# Tuning a minibinder against a DUF2249 domain

The target is a DUF2249 domain-containing protein from Hyphomicrobiales: MTPIAAETERVIDIKDIDPRHRHMIIQQLVAHLAPGASLQLVVDHDPKPLRFQLEAKHGAHCQWTYLEQGPDIWRVRLQL

The starting design is a 73-residue minibinder: NLRRARWRRERRIWRRVLIVAIQVFIDYKKFEGLYDEEALFREFRNSLREGGFKLKYFTEDDVREDFRRIFNQ

Structure prediction before any mutation:
């Protein structure tokens, strides 16, 4: 087993992105993730609509984990 | 000029998205032991097109340059 998570988990801050584009961006990133890869999202609110969309499309294969739950900064780990 | 400033800001934001997409793709492909840069770039490019990702701020050459740079870090 090779430990790569500490140096390679990619973090994307989407709070500066137009809300209408945020869903498209994240779905594009998830579509290009290899199995087992993870991505950390940084936003300024609880991104429930995005969560529902990802769960509807990917089901149990897309794991959603809150790493920080506000009030100013929300961090979510996405893993396929 | 506000219009030019808005365009530059949006391009910076979308470039950060592109960079993360390249990093995630390359990280896993190298973990799988795949190192053919040109073949991997073509796969990445095709995946973006199939996913409907629109890169209106970037030419294919822009994407290839970022891909090559990240691949060779």
């Amino acid at each position: 087993m090779t430990p790569i998570a500490a140096e390679t988990e990619r973090v994307i801050d989407i709070k500066d992105i137009d809300p209408r584009h945020r869903h498209m961006i994240i779905q594009q990133l998830v579509a290009h993730l290899a199995p087992g890869a993870s991505l950390q999202l940084v936003v300024d609110h609880d991104p429930k609509p995005l969560r529902f969309q990802l769960e509807a499309k990917h089901g149990a294969h897309c794991q959603w984990t809150y790493l920080e739950q506000g009030p100013d900064i929300w961090r979510v780990r996405l893993q396929l | 000029n506000l219009r030019r400033a808005r365009w530059r800001r949006e391009r910076r934001i979308w470039r950060r998205v592109l960079i993360v997409a390249i990093q995630v793709f390359i990280d896993y492909k190298k973990f799988e032991g795949l190192y053919d840069e040109e073949a991997l770039f073509r796969e990445f490019r095709n995946s973006l097109r199939e996913g409907g990702f629109k890169l209106k701020y970037f030419t294919e050459d822009d994407v290839r340059e970022d891909f090559r740079r990240i691949f060779n870090q």

The site combines a helical stretch of the target, from H21 to H32, with nearby strands and loops. The binder lays its first helix across it. Binder I13, W14, V17 and V20 cover a largely hydrophobic patch built from target I12, I17 and I25. Further along, binder Q23, V24 and D27 meet target R10, and Y28 reaches target A34 and P35. A binder loop carrying G51 and F53 touches target Q28.

All structures and binding effects here are computed, not measured. Each mutant is made from the current lead, the best design so far, and compared with it.

## Helix 1 and the neighboring loop

Let's talk about V to R at position 17, which is predicted to hurt binding. The binder's valine sits against target I12, I17 and I25, whereas the mutant cannot be placed reliably on the target. A long, charged side chain is probably a poor guest among isoleucines. The starting design remains the lead.

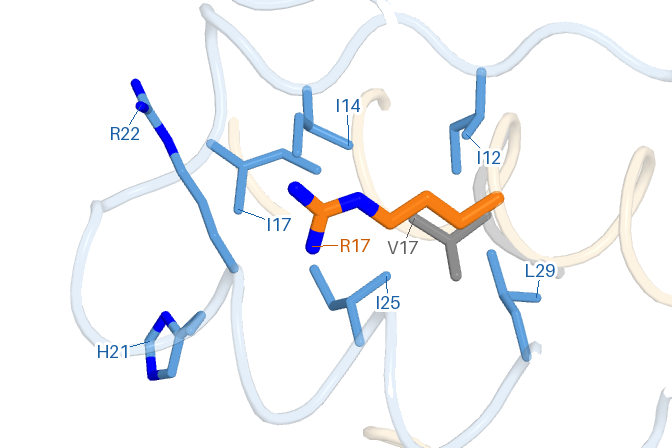
V to R at position 17, overlaid on the earlier design's pose near target I12, I17 and I25, with the old side chain gray, the new one orange and target residues blue. Dashes in these pictures mark polar contacts in a single prediction; the description keeps to bonds found in a majority of the models.

The model estimates that F to Q at position 25 diminishes binding. This helix 1 phenylalanine only grazes target H32, yet with glutamine the binding arrangement becomes uncertain. So light a contact hardly explains the loss, though the ring may also support the binder's own fold. The lead keeps F25.

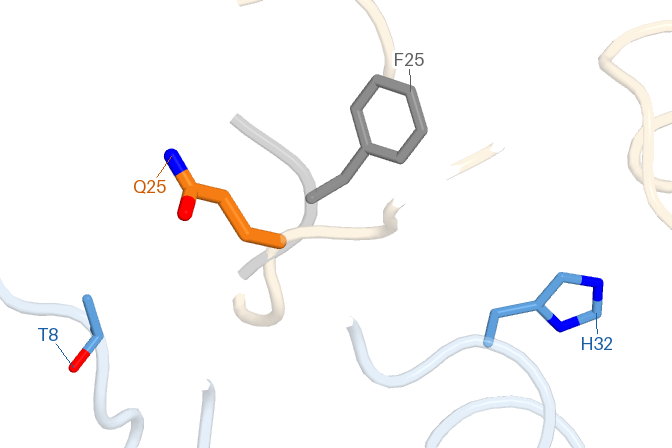
F to Q at position 25, with target T8 and H32.

Changing I to F at position 13 makes the binder a worse partner in the prediction. The isoleucine rests against target D16 and I17, and no convincing complex emerges with phenylalanine. Both are hydrophobic, so shape is the likelier problem: a broad, rigid ring may not fit here. I13 stays.

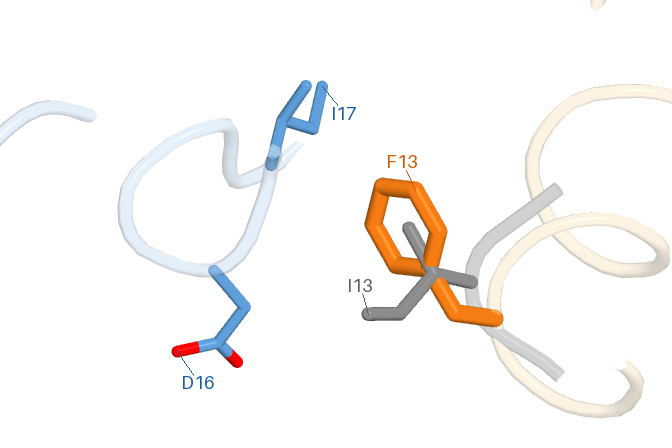
I to F at position 13, with target D16 and I17.

Introduced into the binder, V to T at position 17 compromises predicted affinity, and the model no longer settles on a placement. Threonine is nearly valine's shape, with a hydroxyl in place of one methyl. Taken with the arginine result, this suggests that the target's isoleucines disfavor polarity even at the right size. The valine is kept.

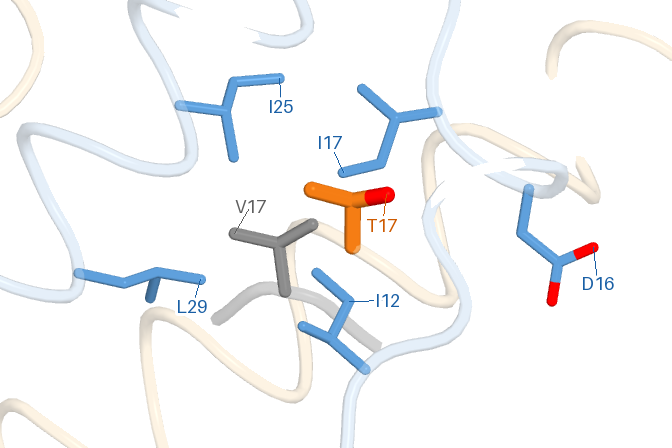
V to T at position 17, with target I12, I17 and I25.

With F to R at position 53, the binder is expected to hold the target less avidly. The loop's phenylalanine lies against target Q28, while the arginine mutant has no dependable binding geometry. Trading a nonpolar surface for a flexible charge plausibly weakens this part of the interface, and the mutation is dropped.

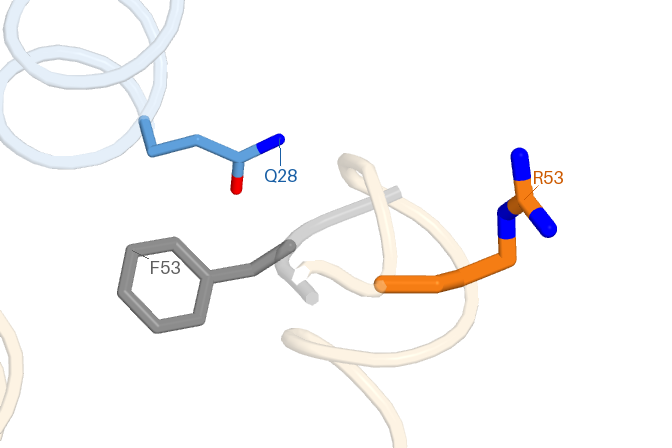
F to R at position 53, with target Q28.

## The two ends of the helix 1 contact

Next comes F to Q at position 31, which is predicted to help binding. The phenylalanine brushes target T2, and the glutamine instead brushes target A34 and P35. The more telling changes lie elsewhere. Binder R16 gains a salt bridge to target D16 and a hydrogen bond to the backbone of target D13, and binder Y28 picks up target L33, although binder V17 loses target I12. The helix seems to settle a little differently. This mutant becomes the current lead.

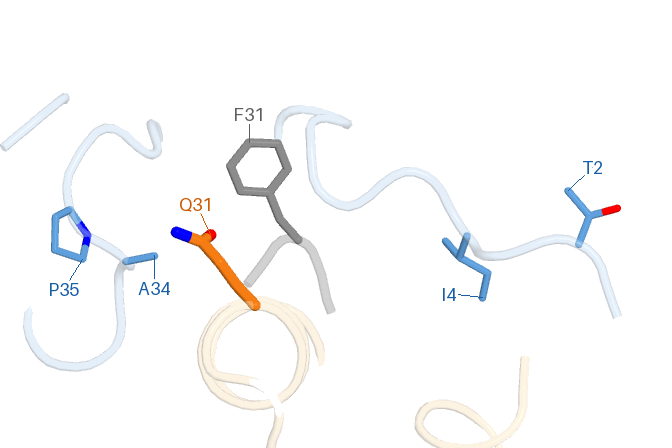
F to Q at position 31, with target T2, A34 and P35.

By the model's estimate, W to I at position 14 sharply diminishes binding. In the current lead, the tryptophan spreads across target H21, M24 and I25. With isoleucine, no trustworthy complex is found. A small branched side chain probably cannot replace the wide indole surface, however hydrophobic it is. W14 stays.

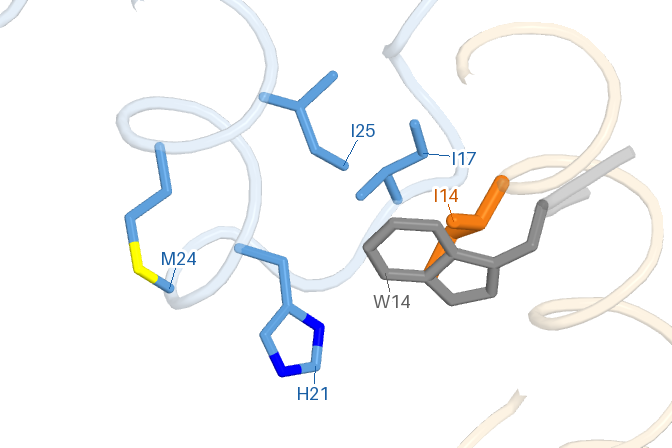
W to I at position 14, with target H21, M24 and I25.

Changing Y to K at position 28 makes for better predicted binding. The tyrosine contacts target L33, A34 and P35, whereas the lysine lies along target H32 and A34. It forms no salt bridge, so the benefit may come from a flexible chain that follows this edge of the site while leaving its charge in water. K28 joins Q31 in the lead.

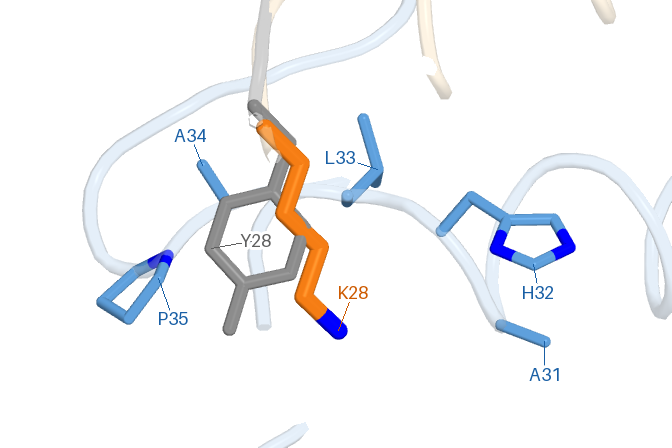
Y to K at position 28, with target H32, L33, A34 and P35.

## Packing around the target's helix

Introduced into the binder's loop, F to L at position 53 improves predicted affinity. Where phenylalanine meets only target Q28, leucine also reaches target M24 and I25. Since arginine fared worse here, the position seems to favor a nonpolar side chain, and leucine may nestle against the target's helix more easily than a flat ring. L53 is carried forward.

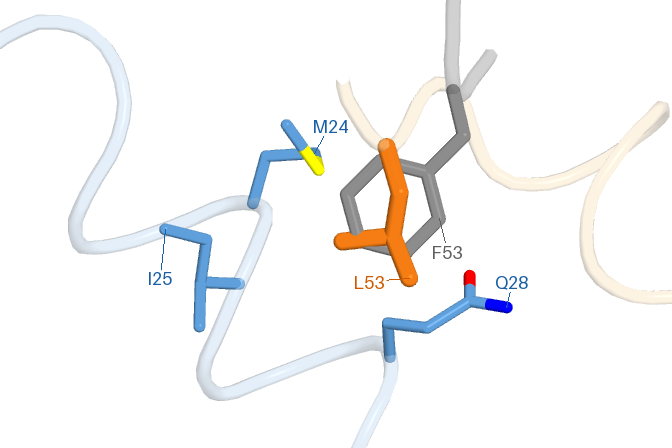
F to L at position 53, with target M24, I25 and Q28.

With V to L at position 24, the binder may well bind more avidly, according to the model. Valine touches target R10, H32 and L33. Leucine keeps R10 and H32, gives up L33, and reaches target L29 and L39. Its extra length probably fills hydrophobic space between the target's helix and strand. The current lead now carries L24, K28, Q31 and L53.

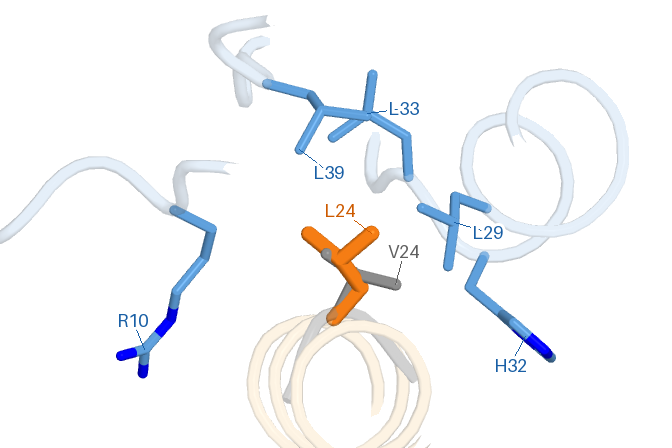
V to L at position 24, with target R10, L29, H32, L33 and L39.

## Helix 2 and the hydrophobic face of helix 1

Consider A to F at position 39, which leaves predicted binding about the same. Neither residue makes lasting contact with the target from this spot in helix 2, so the added ring has nothing there to grip. The lead is unchanged.

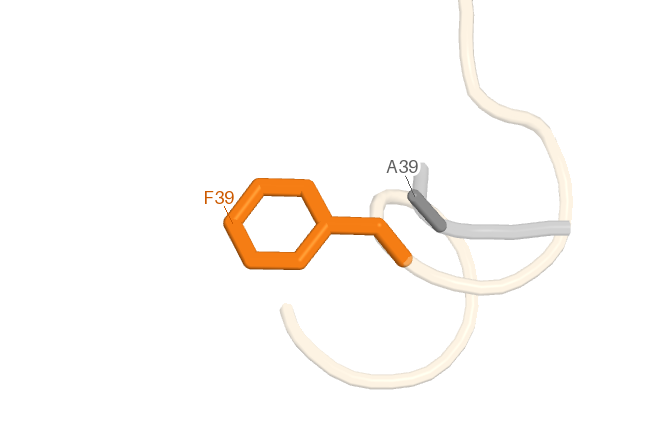
A to F at position 39, with no target residue close enough to draw.

The model estimates that V to I at position 17 makes little difference to binding. In the current lead, the valine contacts target I25, and the longer side chain adds target I17. Unlike arginine and threonine, isoleucine preserves the nonpolar character, which likely explains why it is tolerated. The extra contact brings no clear gain, so V17 stays.

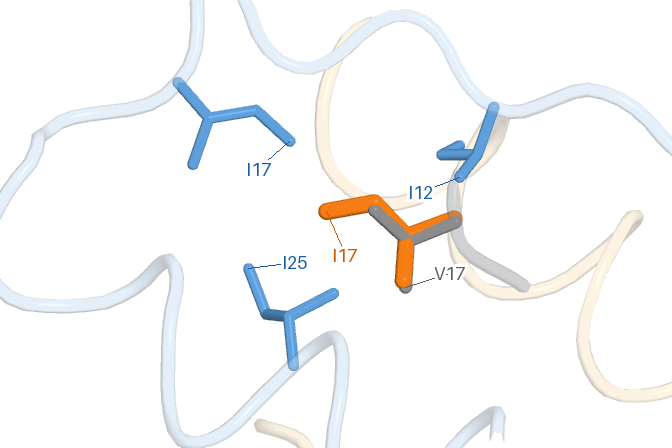
V to I at binder position 17, with target I12, I17 and I25.

Changing S to T at position 47 makes the binder behave much as before in the prediction. Both small hydroxyl side chains just skim target H32 from helix 2, and the added methyl finds no new partner. The lead retains serine.

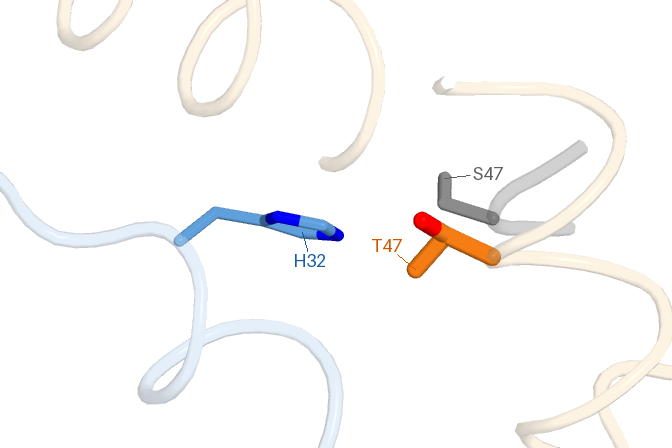
S to T at position 47, with target H32.

Introduced into the binder, F to Y at position 25 roughly conserves predicted affinity. By now the phenylalanine sits squarely against target H32, and tyrosine does the same. Given the earlier loss with glutamine, the ring appears to be the useful part, with or without a hydroxyl. F25 remains.

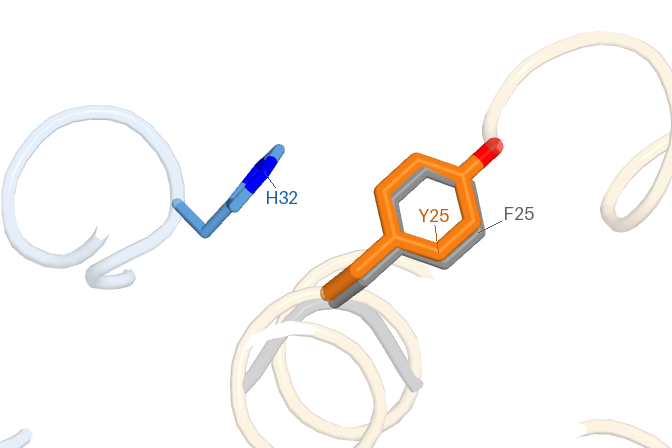
F to Y at position 25, with target H32.

## Around target R10

With D to E at position 27, the binder is expected to bind far less avidly. Both acids form a salt bridge with target R10, but the surrounding contacts shift. Binder Q23 gains a hydrogen bond to R10, and binder L24 gains contact with target L33. Meanwhile, binder R16 loses its salt bridge to target D16 and moves its hydrogen bond from the backbone of target D13 to that of V11. The longer acid may nudge the helix out of place, at a cost the new contacts do not repay. D27 stays.

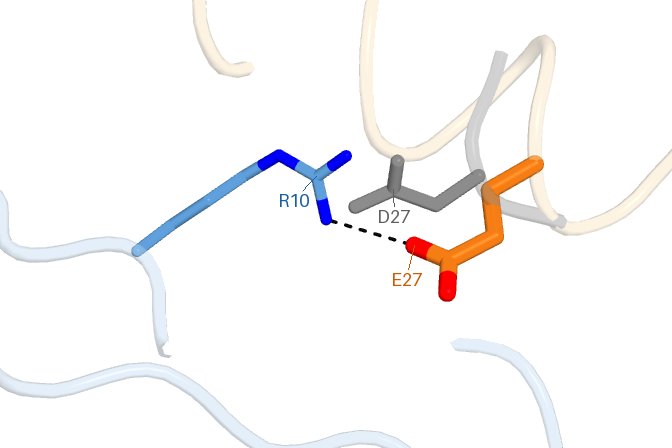
D to E at position 27, with target R10.

Now take Q to E at position 23, which is predicted to hurt binding. Glutamate keeps glutamine's contact with target R10 and adds a salt bridge, but binder R16 again loses its hydrogen bond to the target's D13 backbone. With binder D27 already paired to R10, a second acid may offer little while disturbing the fit. The lead keeps Q23.

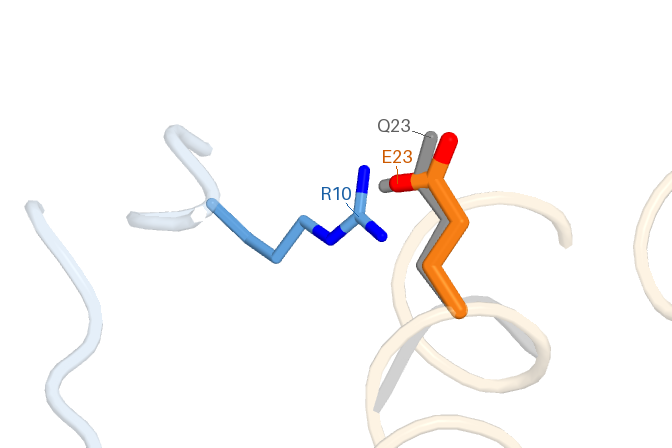
Q to E at position 23, with target R10.

## Helices 2 and 3

The model estimates that V to I at position 63 has little effect on binding. This helix 3 position has no persistent target contact with either residue, so the extra carbon adds nothing to the interface. It is not adopted.

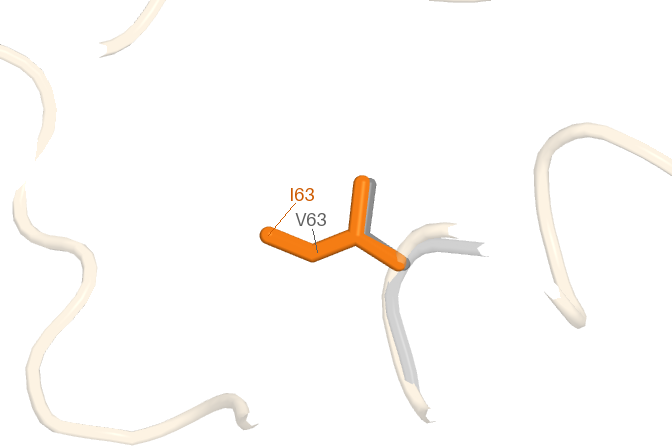
V to I at position 63, with no target residue close enough to draw.

Changing R to M at position 45 gives about the same predicted binding. Neither side chain consistently reaches the target from helix 2, which probably explains why removing the charge matters so little. R45 stays.

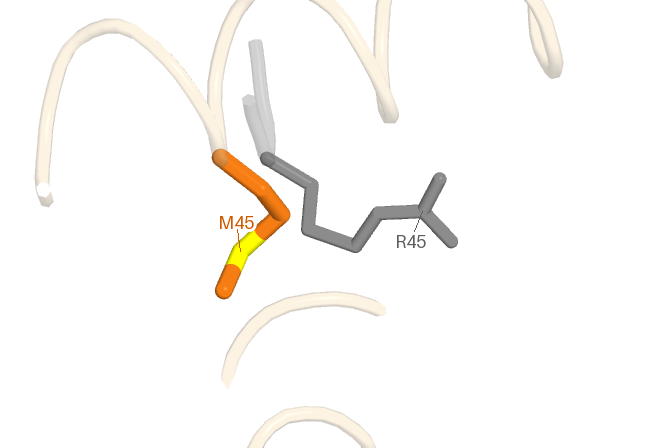
R to M at position 45, with no target residue close enough to draw.

## The whole interface

The best design combines V to L at position 24, Y to K at position 28, F to Q at position 31 and F to L at position 53: NLRRARWRRERRIWRRVLIVAIQLFIDKKKQEGLYDEEALFREFRNSLREGGLKLKYFTEDDVREDFRRIFNQ

It is predicted to bind far better than the starting design, and its interface is modelled with confidence.

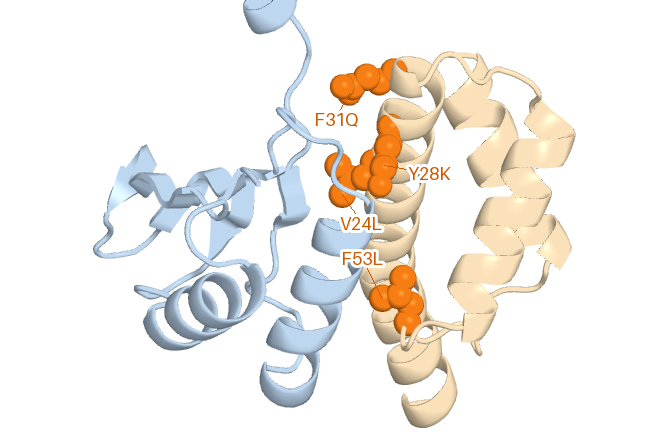
The final complex, with the target pale blue, the binder pale orange and the side chains that differ from the start as orange spheres.

The predictions favor a binder helix whose nonpolar side chains are matched in shape to this target. That means isoleucine at position 13 beside target D16 and I17, a broad tryptophan at 14 over target H21 and I25, and valine or isoleucine at 17. Binder V20 covers target I12 and L29, leucine at 24 reaches target L29 and L39, and an aromatic ring at 25 meets target H32. In the loop, leucine at 53 fits against target I25 and Q28, while binder K54 hydrogen-bonds to target H21.

Around this core, the predictions favor polar residues: R16 engaging target D13 and D16, a short aspartate at 27 and neutral glutamine at 23 beside target R10, and lysine and glutamine in place of the rings at 28 and 31. They argue against polarity at 17, charge at 53, phenylalanine at 13, losing the ring at 14 or 25, and glutamate at 23 or 27, where even a modelled salt bridge does not ensure better predicted binding.